The target is the Sulfocyanin-like C-terminal domain-containing protein from Deinococcus.

Target sequence: MKNTVMTALLLASTSVVLAQTAAPATTTTPAQPPVITADAAKKLVKISFVAGHGTHNNGLNYNGDAKGEKTLTVPLGWTVEVSLSNAGRMPHDMAIVAGTALPADPFKARLAFPNAATAVVAPSGATAAPTTFVVNRPGSYFVLCRVGKHAQNGMYVKLNVVNGAKAVTYK

Starting minibinder sequence: QNFTEEEVEEFAEDFSDEQAEELLELLRRFGIRLTPQVRELFKELAKKYPDADGNDLFALFRVYYPEYN

Structure prediction before any mutation:
């Protein structure tokens, strides 16, 4: 056993391992869409976003997507449950804001729907508690990060809430 | 609230000029006083997250030390 654990490890025996890191699998990270589980009979969709997936846009991305490159479409009136995990090296959140132009100051932007934001999630594997909201106004929205200048630097995807849509899509 | 020149100079000794400028603006914007305790907390965060800029350090501060919000 290594004494240096000391620190920490508290417990944990331990341990440790040296070094190994997550060497496997973390060095090349292809884009991977968010996990989407839809239940049309309940008009419910669960969406698991991963902030900071890989290096695209300097890590300022959701699932490797940034700069509005992808659009999430949700039928009007559905309940959305979003969870957020953080695979990156910077803190992130997720918030829904209305419009087709980014807010000038994301700190001042109003949430498009009540509860339509997660808490800020610390780097390296942390997860925010899921949040649930109803998309009860059709229109165009951003899914964006309100931390620092992340949205202005491209940390967003688009959301459309569509009257008469039958299914959730992400493309 | 404005910070004194001495407070700014002491803070800048521990952070890059860019980090210090960002953090001081955010502390002022959110009404968080720059006490010696707050300064030490940012120093510990910067050690733990050496690649973080001032905006990221401030977001981490709010996550880990919500009693100052």
């Amino acid at each position: 056993m290594k004494n240096t654990v000391m620190t920490a490890l508290l417990l944990a025996s331990t341990s440790v391992v040296l070094a190994q890191t997550a060497a496997p699998a973390t060095t090349t990270t292809p884009a991977q869409p968010p996990v989407i589980t839809a239940d049309a009979a309940k008009k419910l969709v669960k969406i698991s976003f991963v902030a900071g997936h890989g290096t695209h846009n300097n890590g300022l991305n959701y699932n490797g997507d940034a700069k509005g490159e992808k659009t999430l479409t949700v039928p009007l009136g559905w309940t959305v449950e979003v969870s957020l995990s953080n695979a990156g090296r910077m803190p992130h959140d997720m918030a829904i804001v209305a419009g087709t132009a980014l807010p000038a100051d994301p700190f001042k932007a109003r949430l498009a729907f009540p509860n339509a934001a997660t808490a800020v999630v610390a780097p390296s594997g942390a997860t925010a508690a899921p949040t649930t909201f109803v998309v009860n106004r059709p229109g165009s929205y951003f899914v964006l990060c309100r931390v620092g200048k992340h949205a202005q630097n491209g940390m967003y995807v688009k959301l459309n809430v569509v009257n008469g849509a039958k299914a959730v899509t992400y493309k | 609230q404005n910070f004194t020149e001495e407070e700014v100079e002491e803070f800048a000794e521990d952070f890059s000029d860019e980090q210090a400028e960002e953090l001081l603006e955010l502390l002022r914007r959110f009404g968080i006083r720059l006490t010696p305790q707050v300064r030490e907390l940012f120093k510990e965060l910067a050690k733990k997250y050496p690649d973080a800029d001032g905006n990221d350090l401030f977001a981490l501060f709010r996550v880990y030390y919500p009693e100052y919000n």

All structures and binding effects described here are computed predictions, not measurements.

## Trial 1: D56V

The binder's Asp56, in its fourth helix, rests against the target's Met90 and Pro91 and hydrogen-bonds to its His150. Does D56V favour or disfavour binding?

It is predicted to disfavour binding. The variant cannot be placed on the target with confidence. Valine might suit the greasy methionine and proline, but its side chain cannot hydrogen-bond, which suggests that the link to His150 matters.

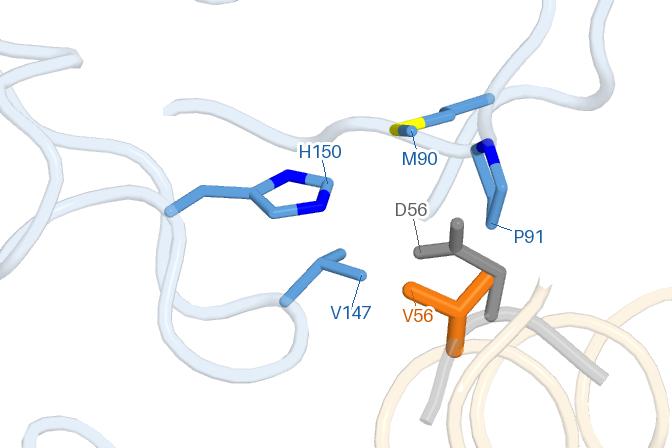
D56V beside the target's Met90, Pro91 and His150, with the old side chain in gray, the new one in orange and target residues in blue. Only one of the repeated predictions is pictured each time, with dashes for its possible hydrogen bonds; some don't hold up in repeat predictions, and the text doesn't count them.

## Trial 2: D56E

D56E keeps the charge of Asp56 and lengthens it by a methylene group. With Met90, Pro91 and His150 of the target around this position, how would the variant fare against the parent sequence?

It is predicted to bind better. Glu56 keeps the hydrogen bond and the Met90 contact, and now lies against His150 instead of Pro91. The binder's Glu22 also gains a salt bridge to the target's Lys149. The extra reach probably lets the carboxylate meet the histidine more comfortably. D56E joins the parent sequence.

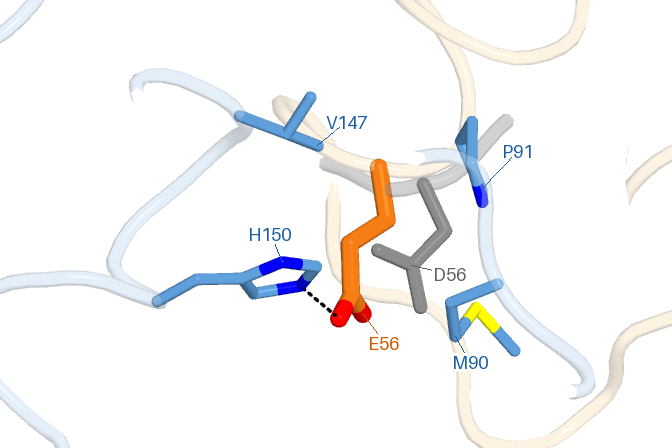
D56E with the target's Met90, Pro91, Val147 and His150.

## Trial 3: E56N

Glu56 now touches the target's Met90 and hydrogen-bonds to its His150. Is binding preserved, improved or reduced following E56N?

Predicted binding is greatly reduced, and no reliable bound arrangement emerges. Asparagine can hydrogen-bond and is about the size of the original aspartate, so polarity alone seems insufficient. The negative charge probably counts.

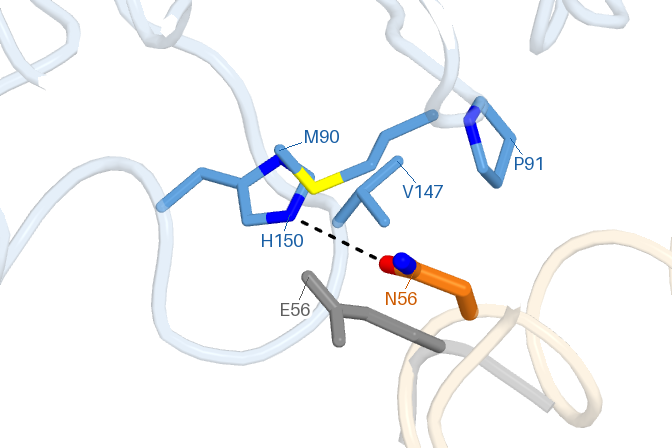
E56N with the target's Met90, Pro91, Val147 and His150.

## Trial 4: R29E

Arg29, in the binder's second helix, lies against the target's Phe107, close to the like charge of its Lys108. Could reversing the charge with R29E give a tighter hold?

No, the predicted hold is looser. The binder docks differently, with Glu29 forming a salt bridge to the target's Lys149 instead of resting on Phe107. Arginine's long chain and flat, charged tip suit an aromatic ring, and that contact may be worth more than relief from the nearby repulsion.

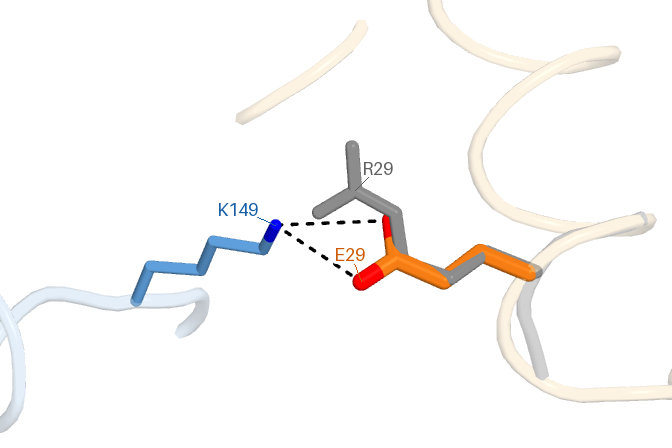
R29E with the target's Lys149, the earlier binder superimposed on the variant's pose.

## Trial 5: R29Q

R29Q puts a neutral, polar side chain in place of the arginine next to the target's Phe107 and Lys108. What consequence does this have for binding?

Binding is expected to weaken. Gln29 finds no lasting partner, and the binder shifts. Its Arg62 pairs with the target's Asp105 and joins its Pro66 against Phe107. However, the binder's Glu22, Phe30 and Asn55 lose touch with Lys149, Phe107 and Gly148, respectively. Arg29 may therefore help keep the binder in register.

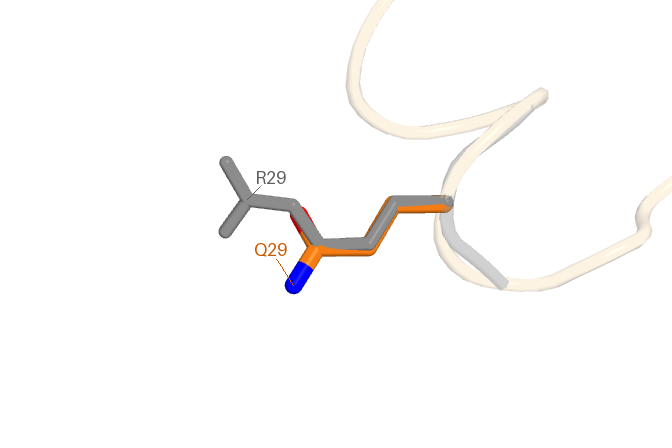
R29Q with the earlier binder superimposed on the variant's pose and no target residue near enough to draw.

## Trial 6: R29L

Leucine offers a purely hydrophobic alternative to Arg29 against the target's Phe107. Does R29L raise, lower or preserve binding?

It lowers predicted binding. Leu29 does touch Phe107, but the salt bridge from the binder's Glu22 to the target's Lys149 disappears. Covering the ring is apparently not enough. The positive charge may help too, since in the starting design Arg29 pairs with the target's Asp105.

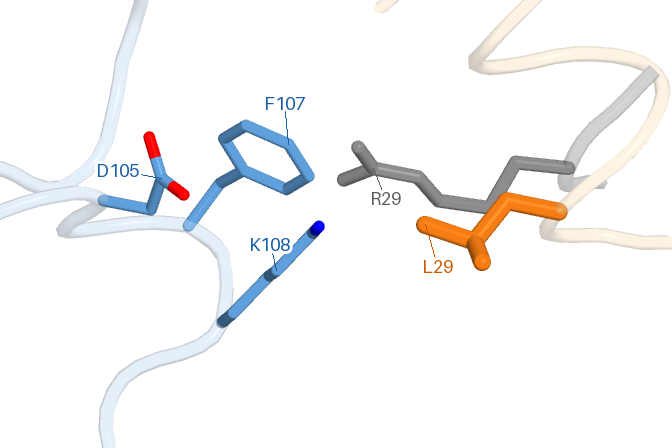
R29L with the target's Asp105, Phe107 and Lys108.

## Trial 7: F30E

The binder's Phe30, next along the second helix, also leans on the target's Phe107. Does F30E favour or disfavour binding?

The prediction is that it disfavours binding. Glu30 only grazes Phe107, and the bridge between the binder's Glu22 and the target's Lys149 is lost. A carboxylate prefers water and is probably a poor substitute for a ring against this hydrophobic surface.

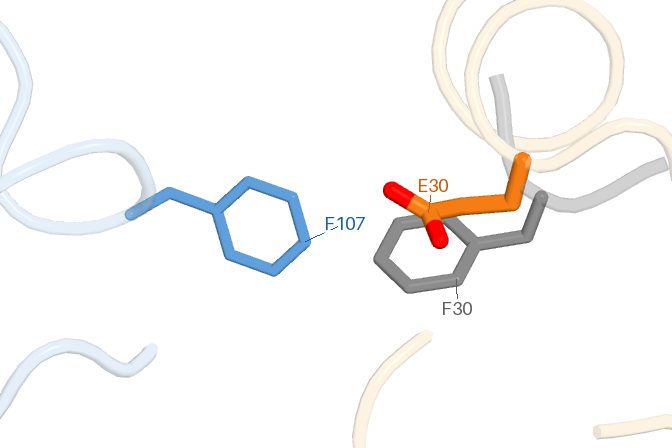
F30E with the target's Phe107.

## Trial 8: L60E

Leu60, in the binder's fourth helix, sits against the target's Pro91 and Pro123. Were the binder to carry L60E, how would it compare with the parent sequence?

It would likely bind far worse, and the model gives no trustworthy placement for it. Proline rings present hydrocarbon surfaces, so a glutamate here would presumably be partly stripped of water with nothing to balance its charge.

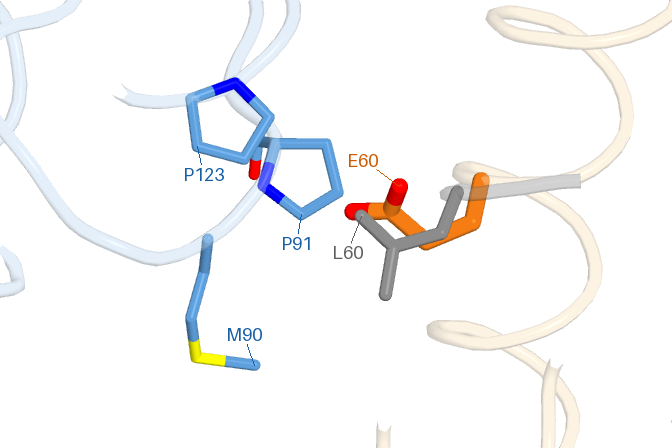
L60E with the target's Met90, Pro91 and Pro123.

## Trial 9: E56Y

E56Y puts an aromatic ring with a hydroxyl group where Glu56 meets the target's Met90 and His150. Is binding preserved, improved or reduced?

It is sharply reduced in the prediction, which leaves the docking uncertain. Tyrosine can hydrogen-bond, but it is neutral and much bulkier, so it probably cannot reproduce the carboxylate's approach to His150.

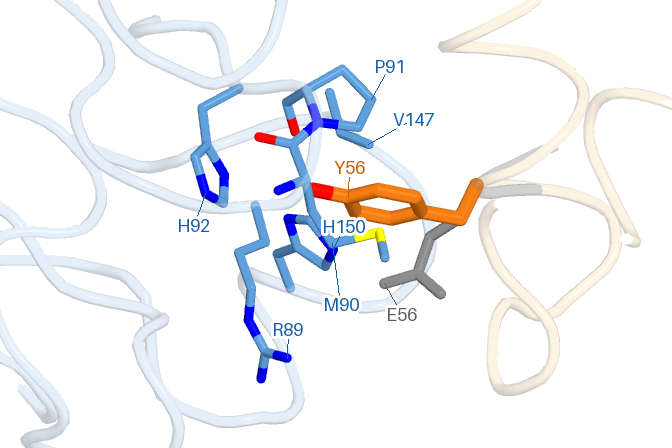
E56Y superimposed on the earlier design's pose, with target residues including Met90, Pro91 and His150.

## Trial 10: L60I

L60I swaps Leu60, which touches the target's Pro91 and Pro123, for an equally large hydrophobic residue. Could it give a tighter hold?

No, the modelled hold is much looser, with no dependable binding pose. Isoleucine branches next to the backbone, whereas leucine branches one carbon further out. This site seems to need a particular shape as well as a nonpolar side chain.

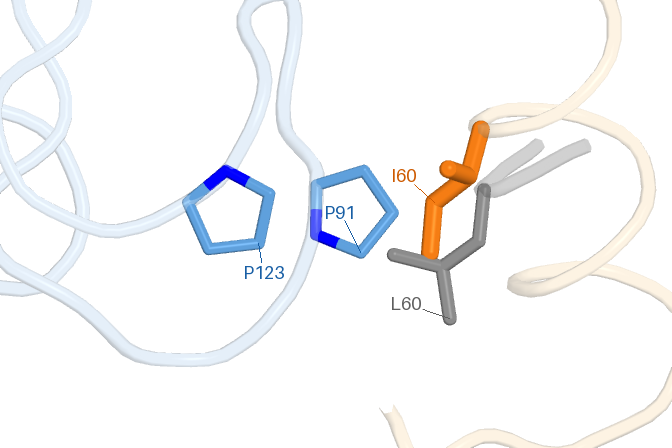
L60I with the target's Pro91 and Pro123.

## Trial 11: N55G

Asn55, in the binder's fourth helix, presses on Gly148 in a target loop. What happens to binding when N55G removes its side chain?

Predicted binding becomes much stronger. Gly55 only brushes the target's Val147 and Gly148, while the binder's Glu18 gains a salt bridge to Lys149. The asparagine may have been holding the helix away from this loop, so that removing it lets the surfaces settle together. N55G is carried forward alongside D56E.

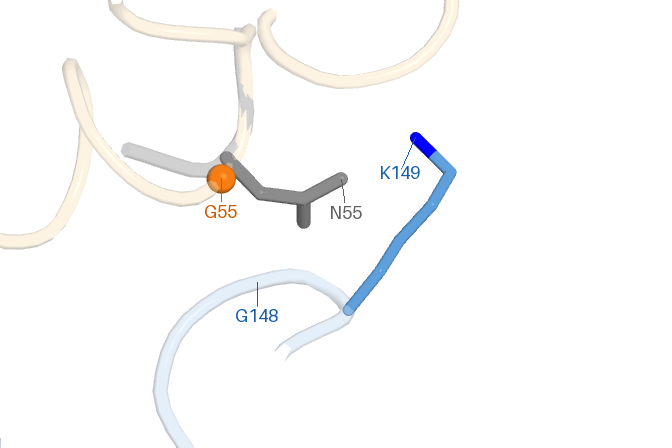
N55G with the target's Gly148 and Lys149.

## Trial 12: D53E

Asp53, in the binder's loop before the fourth helix, makes only glancing contact with the target's Gly148 and Lys149. Does D53E raise, lower or preserve binding?

It preserves predicted binding at about the same level. Glu53 skims Lys149 without forming a salt bridge. This position seems peripheral enough for either acid to serve, and the parent sequence keeps Asp53.

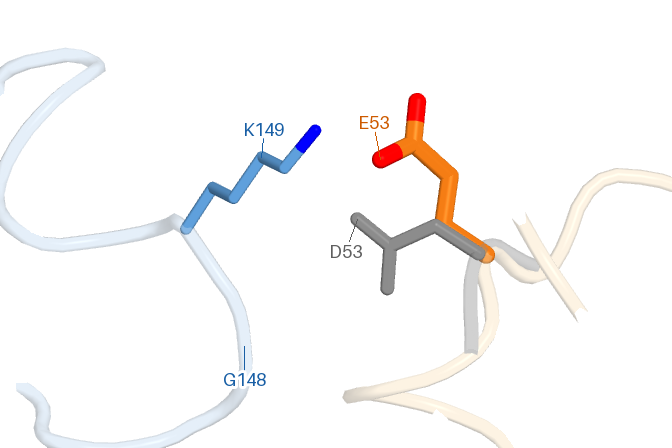
D53E with the target's Gly148 and Lys149.

## Trial 13: E56K

E56K reverses the charge of the residue that lies on the target's Met90 and hydrogen-bonds to its His150. Does this favour or disfavour binding?

It is computed to disfavour binding strongly. The binder adopts another pose, in which Lys56 has no stable contact with the target. Lysine has length but cannot accept a hydrogen bond, and its charge probably sits badly near the target's Arg89 and Lys149.

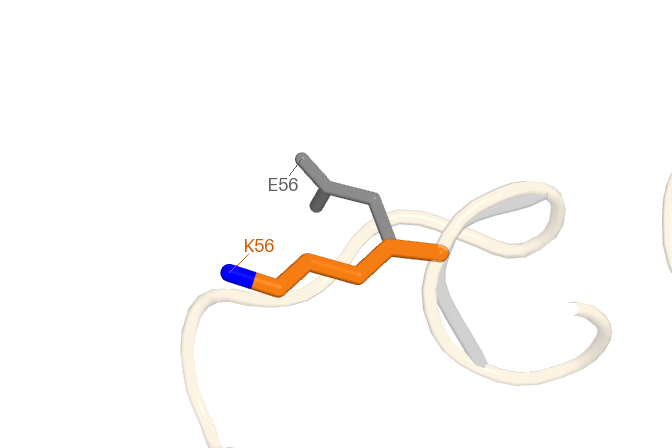
E56K with the earlier binder superimposed on the variant's pose and no target residue close enough to show.

## Trial 14: L60I

The parent sequence now includes Gly55, and Leu60 still contacts the target's Pro91 and Pro123. How would L60I fare in this background?

It is again expected to bind far worse. This time a pose is available, in which Ile60 touches Pro91 but misses Pro123. The binder's Val63 and Tyr64 come away from the target's Ala122, and its Glu18 loses the bridge to Lys149. Leucine's reach across both prolines probably helps seat the rest of the helix.

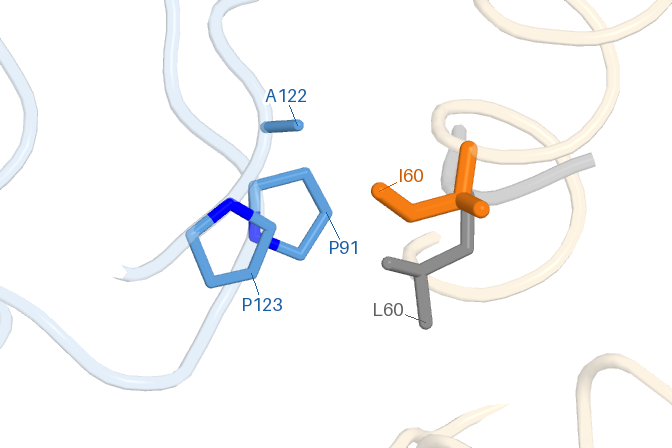
L60I with the target's Pro91, Ala122 and Pro123.

## Trial 15: V63L

Val63, further along the binder's fourth helix, touches the target's Val120 and Ala122. Is binding preserved, improved or reduced following V63L?

Predicted binding is improved. Leu63 keeps Ala122 but leaves Val120. The binder's Arg29 and Phe58 gain contact with the target's Phe107, although its Glu18 loses the bridge to Lys149. Leucine suits helices better than valine and may adjust the seating toward Phe107, since its own contacts do not explain the gain. V63L joins the parent sequence.

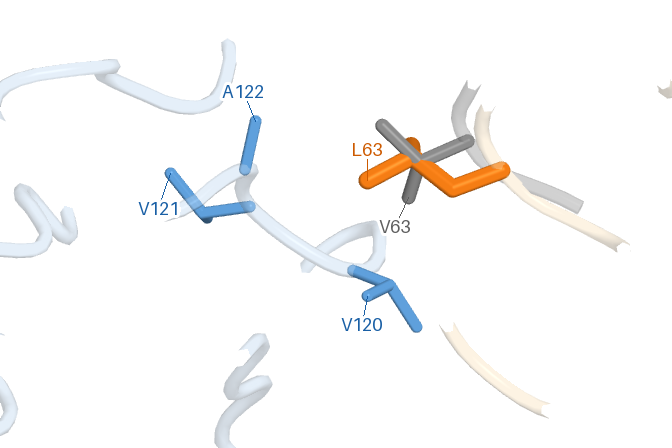
V63L with the target's Val120, Val121 and Ala122.

## Trial 16: E56F

E56F offers a nonpolar ring to the target's Met90 and His150, the partners of Glu56. Could it tighten the hold?

No, the hold is predicted to be far looser, and no convincing complex forms in the model. Phenylalanine often pairs well with methionine, but here it adds bulk and gives up both charge and hydrogen bonding. This fits a preference for an acid at this position.

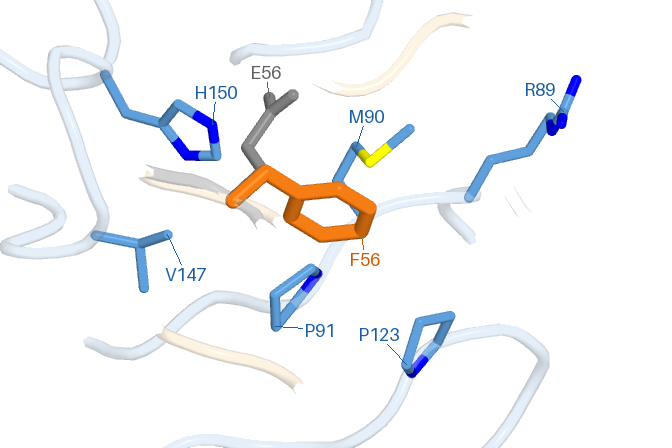
E56F superimposed on the earlier design's pose, with target residues including Met90, Pro91 and His150.

## Trial 17: G55K

The binder's Gly55 lightly touches the target's Gly148. What consequence does G55K have for binding?

Binding is predicted to become much weaker, and the binder's position on the target is left unresolved. Lysine probably crowds a spot where even asparagine does less well than glycine, and it may also be repelled by the target's Lys149.

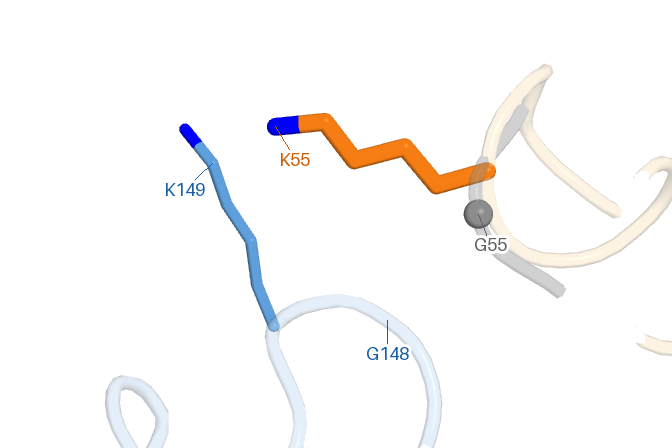
G55K with the target's Gly148 and Lys149.

## What this target wants

The best design overall carries N55G/D56E/V63L. It is predicted to bind far better than the starting design, and its interface is modelled with confidence.

Final sequence: QNFTEEEVEEFAEDFSDEQAEELLELLRRFGIRLTPQVRELFKELAKKYPDADGGELFALFRLYYPEYN

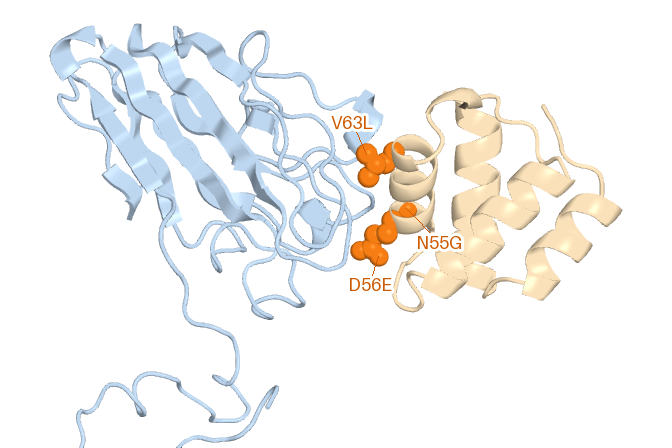
The final complex, with the target in pale blue, the binder in pale orange and the side chains changed by N55G/D56E/V63L as orange spheres.

The predictions favour a binder whose fourth helix fits closely against the target's loops. Binder position 56 needs an acid, preferably glutamate, to lie on Met90 and hydrogen-bond to His150. Position 55 does best as glycine, probably because room near Gly148 is scarce. Leucine at 60 spans Pro91 and Pro123, and leucine at 63 meets Ala122. Around them, the binder's Ala52 touches Met90, Ala59 touches Pro91 and Val147, Tyr49 touches Pro123, and Tyr64 touches Ala122, though none of these was varied.

The target's Phe107 forms another anchor, covered by the binder's Leu26, Arg29, Phe30 and Phe58. Here the predictions favour keeping phenylalanine at 30 and arginine at 29, which also pairs with Asp105 despite the nearby Lys108. The binder's Glu22 and Asp51 add salt bridges to Lys149 and Arg89, while position 53 accepts either acid.

The predictions argue against neutral or positive residues at 56, asparagine or lysine at 55, and glutamate against the hydrophobic surfaces at 30 and 60. They also discourage replacing Arg29 with glutamate, glutamine or leucine, and treating isoleucine as an equivalent of Leu60.